Shaping a minibinder against a flavin reductase-like protein

A methionine sits on a loop of the target, next to an aspartate and beside a run of largely nonpolar strands. It marks the site studied here, on a flavin reductase like domain-containing protein from Actinomycetes.

The target sequence, possibly one domain of the protein: MLGHFITGVTIVTAIHADEPVGFTCQSFGALSMDPPLVLLCPSKASASWPKAAASGRFGVNVLANNQIELCRRFAVSGGDKFADVTWTAAKLSGAPKLAGTVSWLECEIVTVHEAGDHWIVVARVLDLATVTDQQPLTFFRGTLAGFSSHEPPESPRVLATPASSNSNG

The starting binder, a helical miniprotein of 84 residues: GDDEYSALDDADELRARFRRFFDEINDPFGQFLFQRSIYRYLSDHYSPDDADPDTALILSLLKRYLRENGLSPDDDDALLRRRR

In silico complex, binder last:
Amino acid sequence: MLGHFITGVTIVTAIHADEPVGFTCQSFGALSMDPPLVLLCPSKASASWPKAAASGRFGVNVLANNQIELCRRFAVSGGDKFADVTWTAAKLSGAPKLAGTVSWLECEIVTVHEAGDHWIVVARVLDLATVTDQQPLTFFRGTLAGFSSHEPPESPRVLATPASSNSNG
Amino acid sequence: GDDEYSALDDADELRARFRRFFDEINDPFGQFLFQRSIYRYLSDHYSPDDADPDTALILSLLKRYLRENGLSPDDDDALLRRRR
């Protein structure tokens, strides 16, 4: 049972300087049900996260089980990620809602916190819809992305993340 | 069938859809481990006395979420900090 630890795969999207941006994010979870809050942990190496965060609002696209190619496309830096991708603009944020996904959420950033080589992002859910009844694309340990970034053995003290309070972030 | 709720219609309906969304899409155990790993990281690296307001907010929300999923905030908080 423990060897079947499963997480969902998402693509975070936004509009930045009138252009769509997006990246694959596998660290996505609930923080609170009332109010509806979520957690994301984007990598600090992501060139797309700072652009997605700039307006304070972004979309989260939960991939369907037949969308592994979309997952891979948005997992690499650079390139023309949106060239062959069908999407529509979300009503509140303008964020791309990717076609064929299980669901999407519109989110508003509440706070962003440093955590070593990642950010911890708290966001409020502004809108959410289930788009298809397909099963979500899931990540098995060691199958899709080498997974265990939030597993305790990975040590939170990587890269000498400031052990003392670093209020500047 | 694209049978959707709009968050613009009703806050209670948004909360219900959000709870259903997470129950249907993610493993509750995997969600718990994810939240706990973040709580442990922040608790190990930031003192409550000198954490900025954003860090304090995240910690308090994570503590509440963990409690609602069957963990004692006091015992778990102390055990998490000492487990290395």

The binder's first helix lies against that methionine, target Met33, and the nearby strands. Its second helix crosses target Gly29 and Leu39, and its third meets target Leu31 and His113. Below, residues belong to the binder unless marked as the target's.

Every structure and verdict here reflects a computer prediction of the interface, with nothing measured at the bench. Each step makes replacements in the current lead, the best design so far, and is compared with it.

Q: Step 1 makes R15E, R17K, D50G and L61V. Arg15 and Arg17, on helix 1, form salt bridges with target Asp34 and Asp127. Loop residue Asp50 has no steady partner, and Leu61 on helix 3 touches target Leu31 and Leu37. Does this strengthen the binder's hold?

A: No, predicted binding gets weaker, and the starting design stays. The variant cannot be placed reliably. Glu15 may repel target Asp34, though the other replacements could contribute.

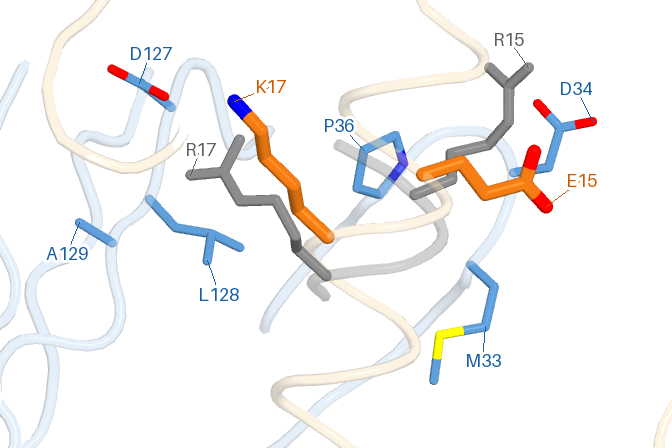
R15E and R17K near target Asp34 and Asp127, with old side chains gray, new ones orange and target residues blue. Each close-up shows one of several predicted models, with close polar atoms joined by dashes; a bond that most other predictions lack is treated as absent in the text.

Q: Step 2 makes R15Y and R64L. Arg15 pairs with target Asp34, and Arg64 on helix 3 hydrogen-bonds to target Ser32. Is this affinity-enhancing, affinity-reducing or affinity-neutral?

A: Affinity-reducing, as modelled, so the pair is dropped. No dependable binding arrangement emerges. Losing the arginines' polar links is a plausible cause.

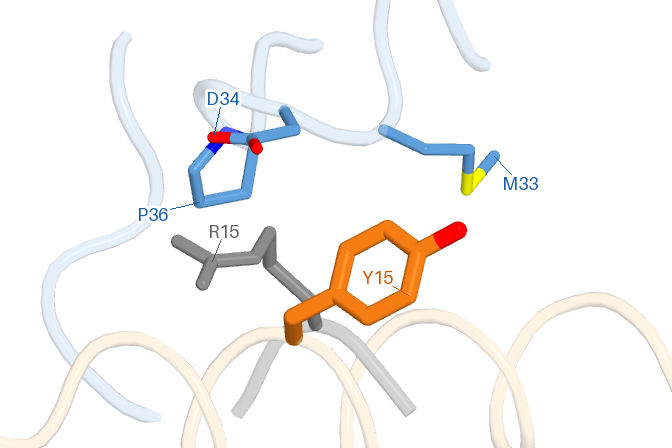
R15Y beside target Met33, Asp34 and Pro36.

Q: Step 3 makes F21V and L61I. Phe21 on helix 1 nestles among target Phe28, Val62, Leu105 and Leu128, while Leu61 meets target Leu31 and Leu37. How does recognition change?

A: Predicted recognition worsens, and the current lead stands. The variant's position is uncertain, so contacts cannot show whether the lost ring, the altered branching at 61 or their combination is responsible.

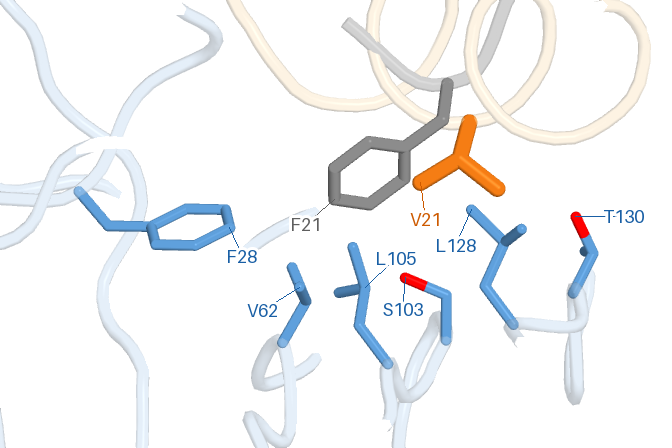
F21V among target Phe28, Val62, Leu105 and Leu128.

Q: Step 4 makes R17I and I38F. Arg17 bonds to target Asp127 and the backbone of target Leu128. Ile38 on helix 2 rests against target Cys41 and Ile120. Which direction does binding move?

A: Sharply downward in the prediction, and neither replacement is kept. The variant finds no convincing placement. Isoleucine cannot make arginine's polar bonds, and a ring at 38 may crowd the strands.

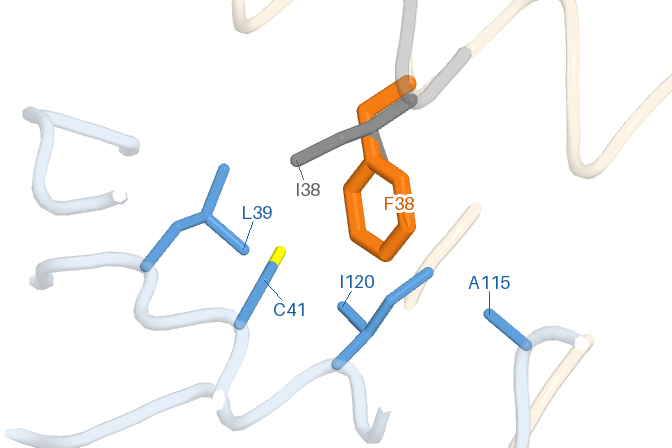
I38F, overlaid on the earlier design's pose, near target Leu39, Cys41 and Ile120.

Q: Step 5 makes F21V and F22Y. Phe21 occupies the patch around target Leu105, and Phe22 covers target Phe28, Gly29, Ala30 and Val38. Is the variant a weaker or stronger partner?

A: Apparently neither, by the prediction, so the current lead stays. Val21 reaches only target Leu128 and Tyr22 only target Ala30, while Gln35 and Ile38 pick up target Leu39, perhaps compensating. The ring at 21 thus seems dispensable in at least this setting.

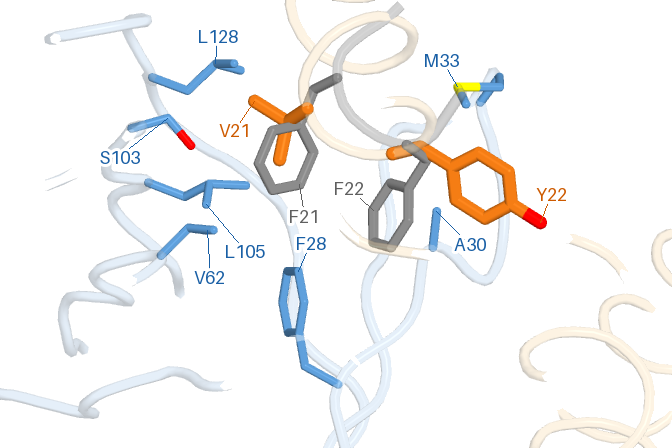
F21V and F22Y with target Phe28, Ala30, Leu105 and Leu128.

Q: Step 6 makes Y5F and D54Y. Loop residue Tyr5 only grazes the target around its Asp127, and Asp54 on helix 3 hydrogen-bonds to target Thr111. Does the pair tighten binding?

A: No, binding is expected to weaken, and the pair is discarded. There is no trustworthy placement to inspect, but a bulky ring at 54 may disrupt the bond to the threonine.

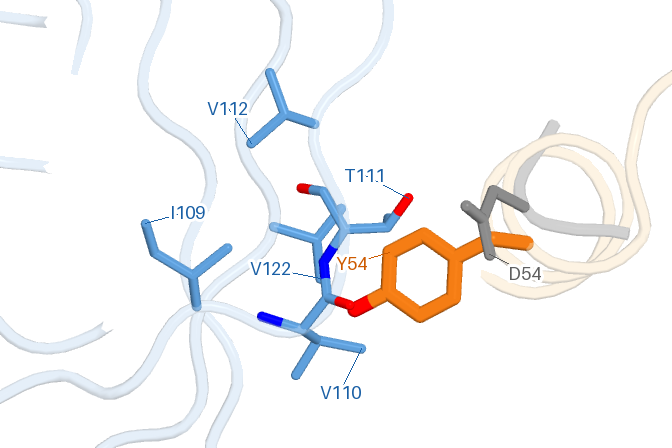
D54Y, overlaid on the earlier design's pose, near target Thr111 and Val122.

Q: Step 7 makes A7G, R15E, F22D and L42A. Loop residue Ala7 brushes target Asp127, Arg15 pairs with target Asp34, Phe22 covers target Ala30 and its surroundings, and Leu42 on helix 2 meets target His113 and Ile120. Which affinity category fits?

A: Affinity-reducing, by computation, so the starting design remains. No clear arrangement is found. A charge on a nonpolar patch, a broken salt bridge and a shortened side chain could each hurt.

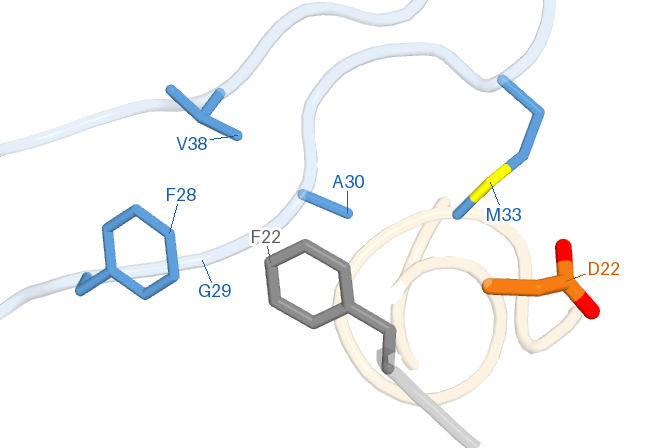
F22D, overlaid on the earlier design's pose, near target Phe28, Ala30 and Val38.

Q: Step 8 makes G30P and T55A. Gly30, early in helix 2, skims target Phe5, and Thr55 on helix 3 hydrogen-bonds to target His113. How does this alter recognition?

A: Modelled recognition improves, and this becomes the current lead. Ala55 still touches target His113, while Asp52 takes over the hydrogen bond, although Gln31 loses its bonds to the target backbone. Proline may steady the start of its helix, but neither replacement is tested alone.

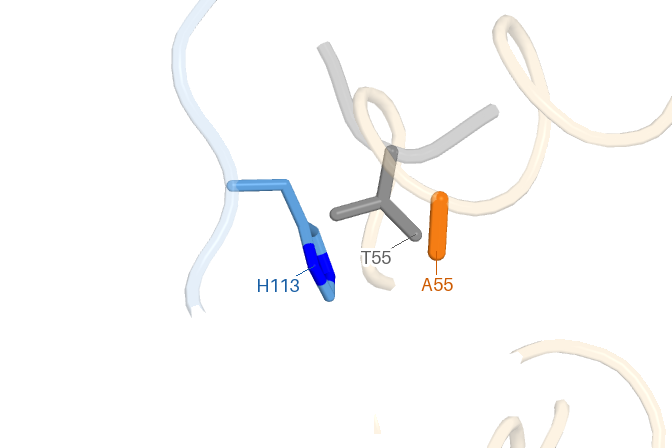
T55A beside target His113.

Q: Step 9 makes F34Y, I38F, D54E and Y65F. On helix 2, Phe34 covers target Ser27 through Gly29 and shares target Leu39 and Cys41 with Ile38. On helix 3, Asp54 bonds to target Thr111, and Tyr65 lies on target Ala30 and Leu31. Which way does binding go?

A: Downward, as predicted, and the set is rejected. The binder shifts: Tyr34 moves to target Thr7, Phe38 loses target Ile120, and Glu54 lacks the threonine bond. Extra bulk on helix 2 may fit poorly against the strands.

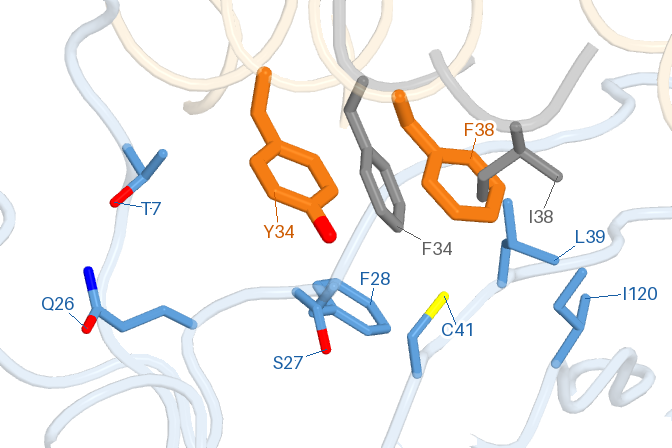
F34Y and I38F with target Thr7, Phe28, Leu39 and Cys41.

Q: Step 10 makes Q35L and Y65F. Gln35 on helix 2 bonds to the backbone of target Ala30, and Tyr65 touches target Ala30 and Leu31. Is this a weaker or stronger partner?

A: Stronger, the prediction suggests, and both are carried forward. Leu35 settles against target Leu31 and Leu39, Phe65 keeps target Leu31, and Gln31 now bonds to the backbone of target Ala30. A more hydrophobic surface probably suits these leucines.

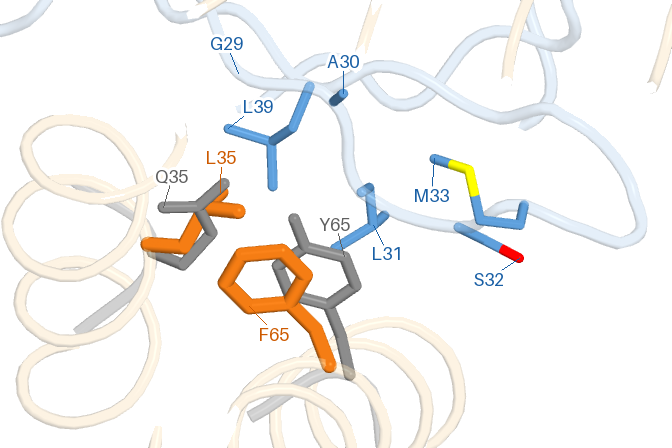
Q35L and Y65F around target Ala30, Leu31 and Leu39.

Q: Step 11 makes L14E, F18Q, F29K and L80W. On helix 1, Leu14 and Phe18 share target Pro36 and Val125, with Phe18 also reaching target Met33 and Leu105. Phe29 on helix 2 and Leu80 on helix 4 have no lasting target contact. Does the hold strengthen?

A: No, computed binding gets far weaker, so the current lead stays. The binder moves, Glu14 disengages, Gln18 only grazes target Met33, and Arg17 loses its salt bridge. Polar side chains likely cannot replace the nonpolar ones seating helix 1.

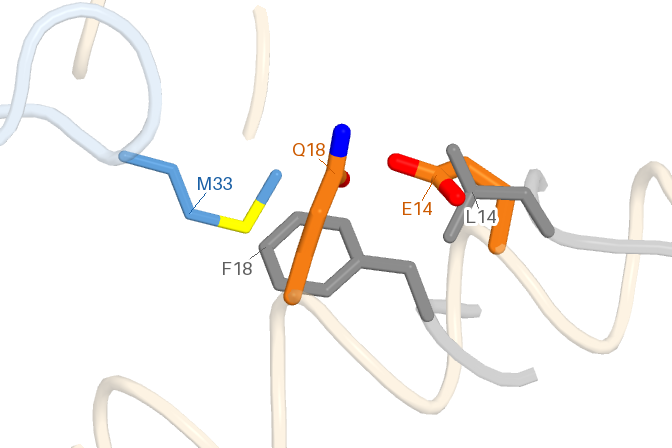
F18Q and L14E near target Met33, with the old binder overlaid on the new pose.

Q: Step 12 makes L14K, L35Y, D52L and L80F. Leu14 lies by target Pro36 and Val125, Leu35 meets target Leu31 and Leu39, loop residue Asp52 bonds to target His113, and Leu80 has no steady partner. How should the effect on affinity be categorised?

A: Strongly affinity-reducing in the model, and nothing is kept. In a shifted arrangement, Lys14 and Leu52 lose contact, Tyr35 bonds to the backbone of target Ala30, and Phe80 brushes target Met1. Both charges at 14 now accompany large predicted losses, suggesting a nonpolar preference, though neither is isolated.

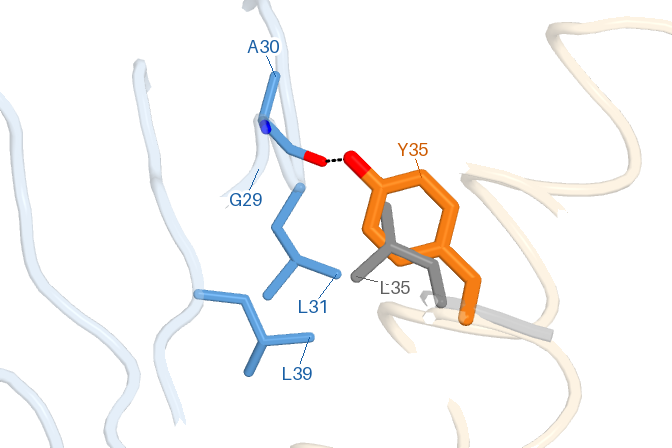
L35Y against target Gly29, Ala30, Leu31 and Leu39.

Q: Step 13 makes D23R, I25V, Q31N and R84Q. Ile25 on helix 1 touches target Val102, and Gln31 on helix 2 bonds to the backbone of target Ala30. Asp23 on helix 1 and terminal Arg84 lack steady target contacts. What happens to recognition?

A: It is predicted to improve, giving a new current lead. Val25 adds target Val62, and the shorter Asn31 preserves the backbone bond. These small differences do not clearly explain the gain.

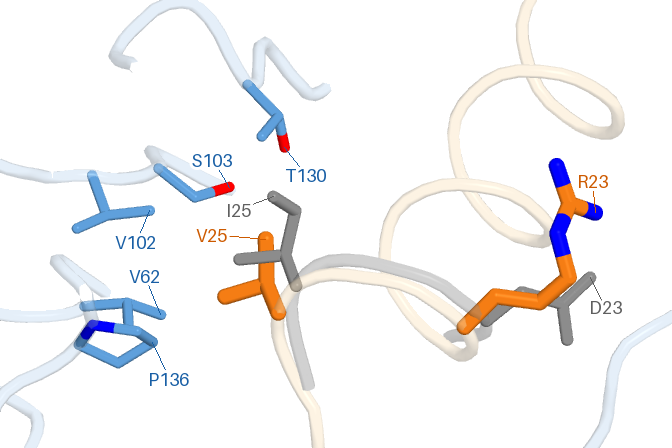
I25V and D23R, shown with target Val62, Val102 and Pro136.

Q: Step 14 makes I38V and L62I. Ile38 sits against target Leu39 and Ile120, and Leu62 on helix 3 touches target Leu31. In which direction does binding move?

A: Upward, as computed, and both join the current lead. The new side chains keep the same partners, while Phe65 spreads onto target Ala30, Ser32 and Met33. Subtle reshaping may let the helices seat better, which would fit the poorer results of both Phe38 variants.

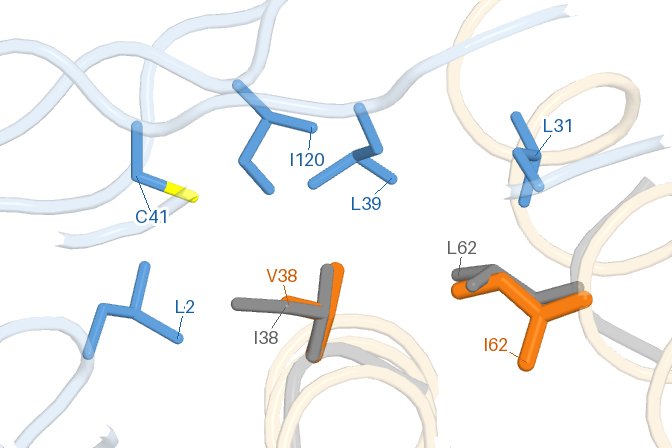
I38V and L62I with target Leu31, Leu39 and Ile120.

Q: Step 15 makes L42H and F65W. Leu42 touches target Ile120, and Phe65 lies along target Ala30 through Met33. Does this give a weaker or stronger partner?

A: Much weaker, it appears from the model, so both are dropped. His42 keeps its partner, but Trp65 retains only target Leu31, which Ile62 loses. The larger ring may displace helix 3, and histidine may be too polar for its spot.

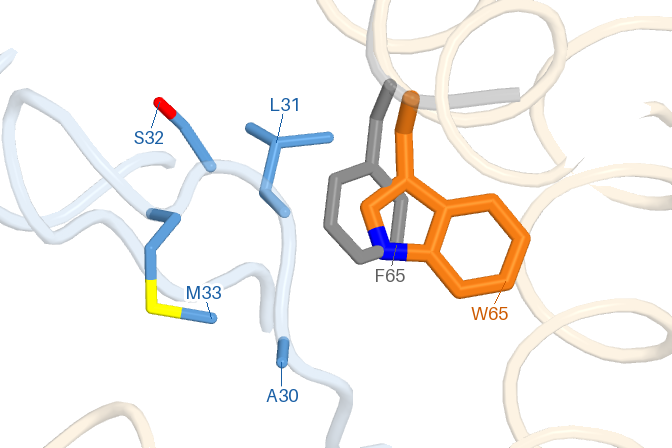
F65W beside target Ala30, Leu31, Ser32 and Met33.

Q: Step 16 makes D27R and F29E. Neither Asp27, in a loop, nor Phe29 engages the target steadily. Does the pair strengthen the binder's grip?

A: No, predicted binding stays roughly where it was, and the current lead is retained. The new residues also lack steady partners, which probably explains why their charges matter little.

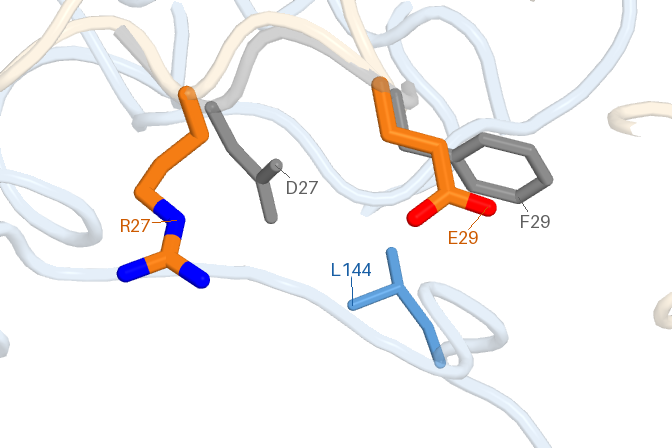
D27R and F29E, shown with target Leu144.

Q: Step 17 makes F29M and I62R. Phe29 has no regular target contact, while Ile62 rests on target Leu31. Does the pair count as enhancing, reducing or neutral for affinity?

A: Greatly affinity-reducing, by prediction, and it is not adopted. The binder shifts, Arg62 finds no partner, and Ala55 and Ile58 lose target His113 and Thr111 respectively. Since position 29 tolerates change in step 16, a long, charged side chain facing leucine is the likelier cause.

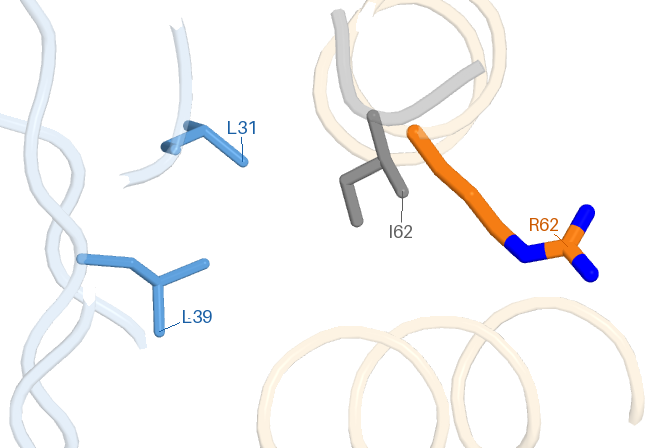
I62R near target Leu31 and Leu39.

The best design overall comes from step 14 and carries D23R, I25V, G30P, Q31N, Q35L, I38V, T55A, L62I, Y65F and R84Q. It is predicted to be a far better partner than the starting binder, with a confidently modelled interface.

Its sequence: GDDEYSALDDADELRARFRRFFREVNDPFPNFLFLRSVYRYLSDHYSPDDADPDAALILSLIKRFLRENGLSPDDDDALLRRRQ

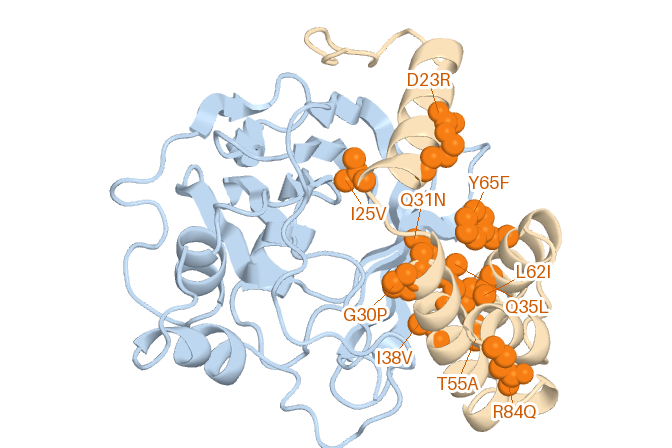
The final complex, with the target pale blue, the binder pale orange and side chains that differ from the start as orange spheres.

For this target, the predictions favor a broad hydrophobic face with closely fitted side chains. On helix 1, Leu14 and Phe18 cover the patch around target Pro36 and Val125, supported by rings at 21 and 22 that allow some variation. On helix 2, Phe34, Leu35 and a compact Val38 gather around target Leu39. On helix 3, Leu61, Ile62 and Phe65 surround target Leu31.

The favored designs add polar links around that face: Arg15 to target Asp34, Arg17 and Asn31 to the target backbone, Asp52 to target His113, and Asp54 to target Thr111. The predictions argue against giving up those links, against charged or polar residues at 14, 18 and 62, and against extra bulk at 34, 38 and 65. Because every step combines replacements, these preferences for single positions remain inferences.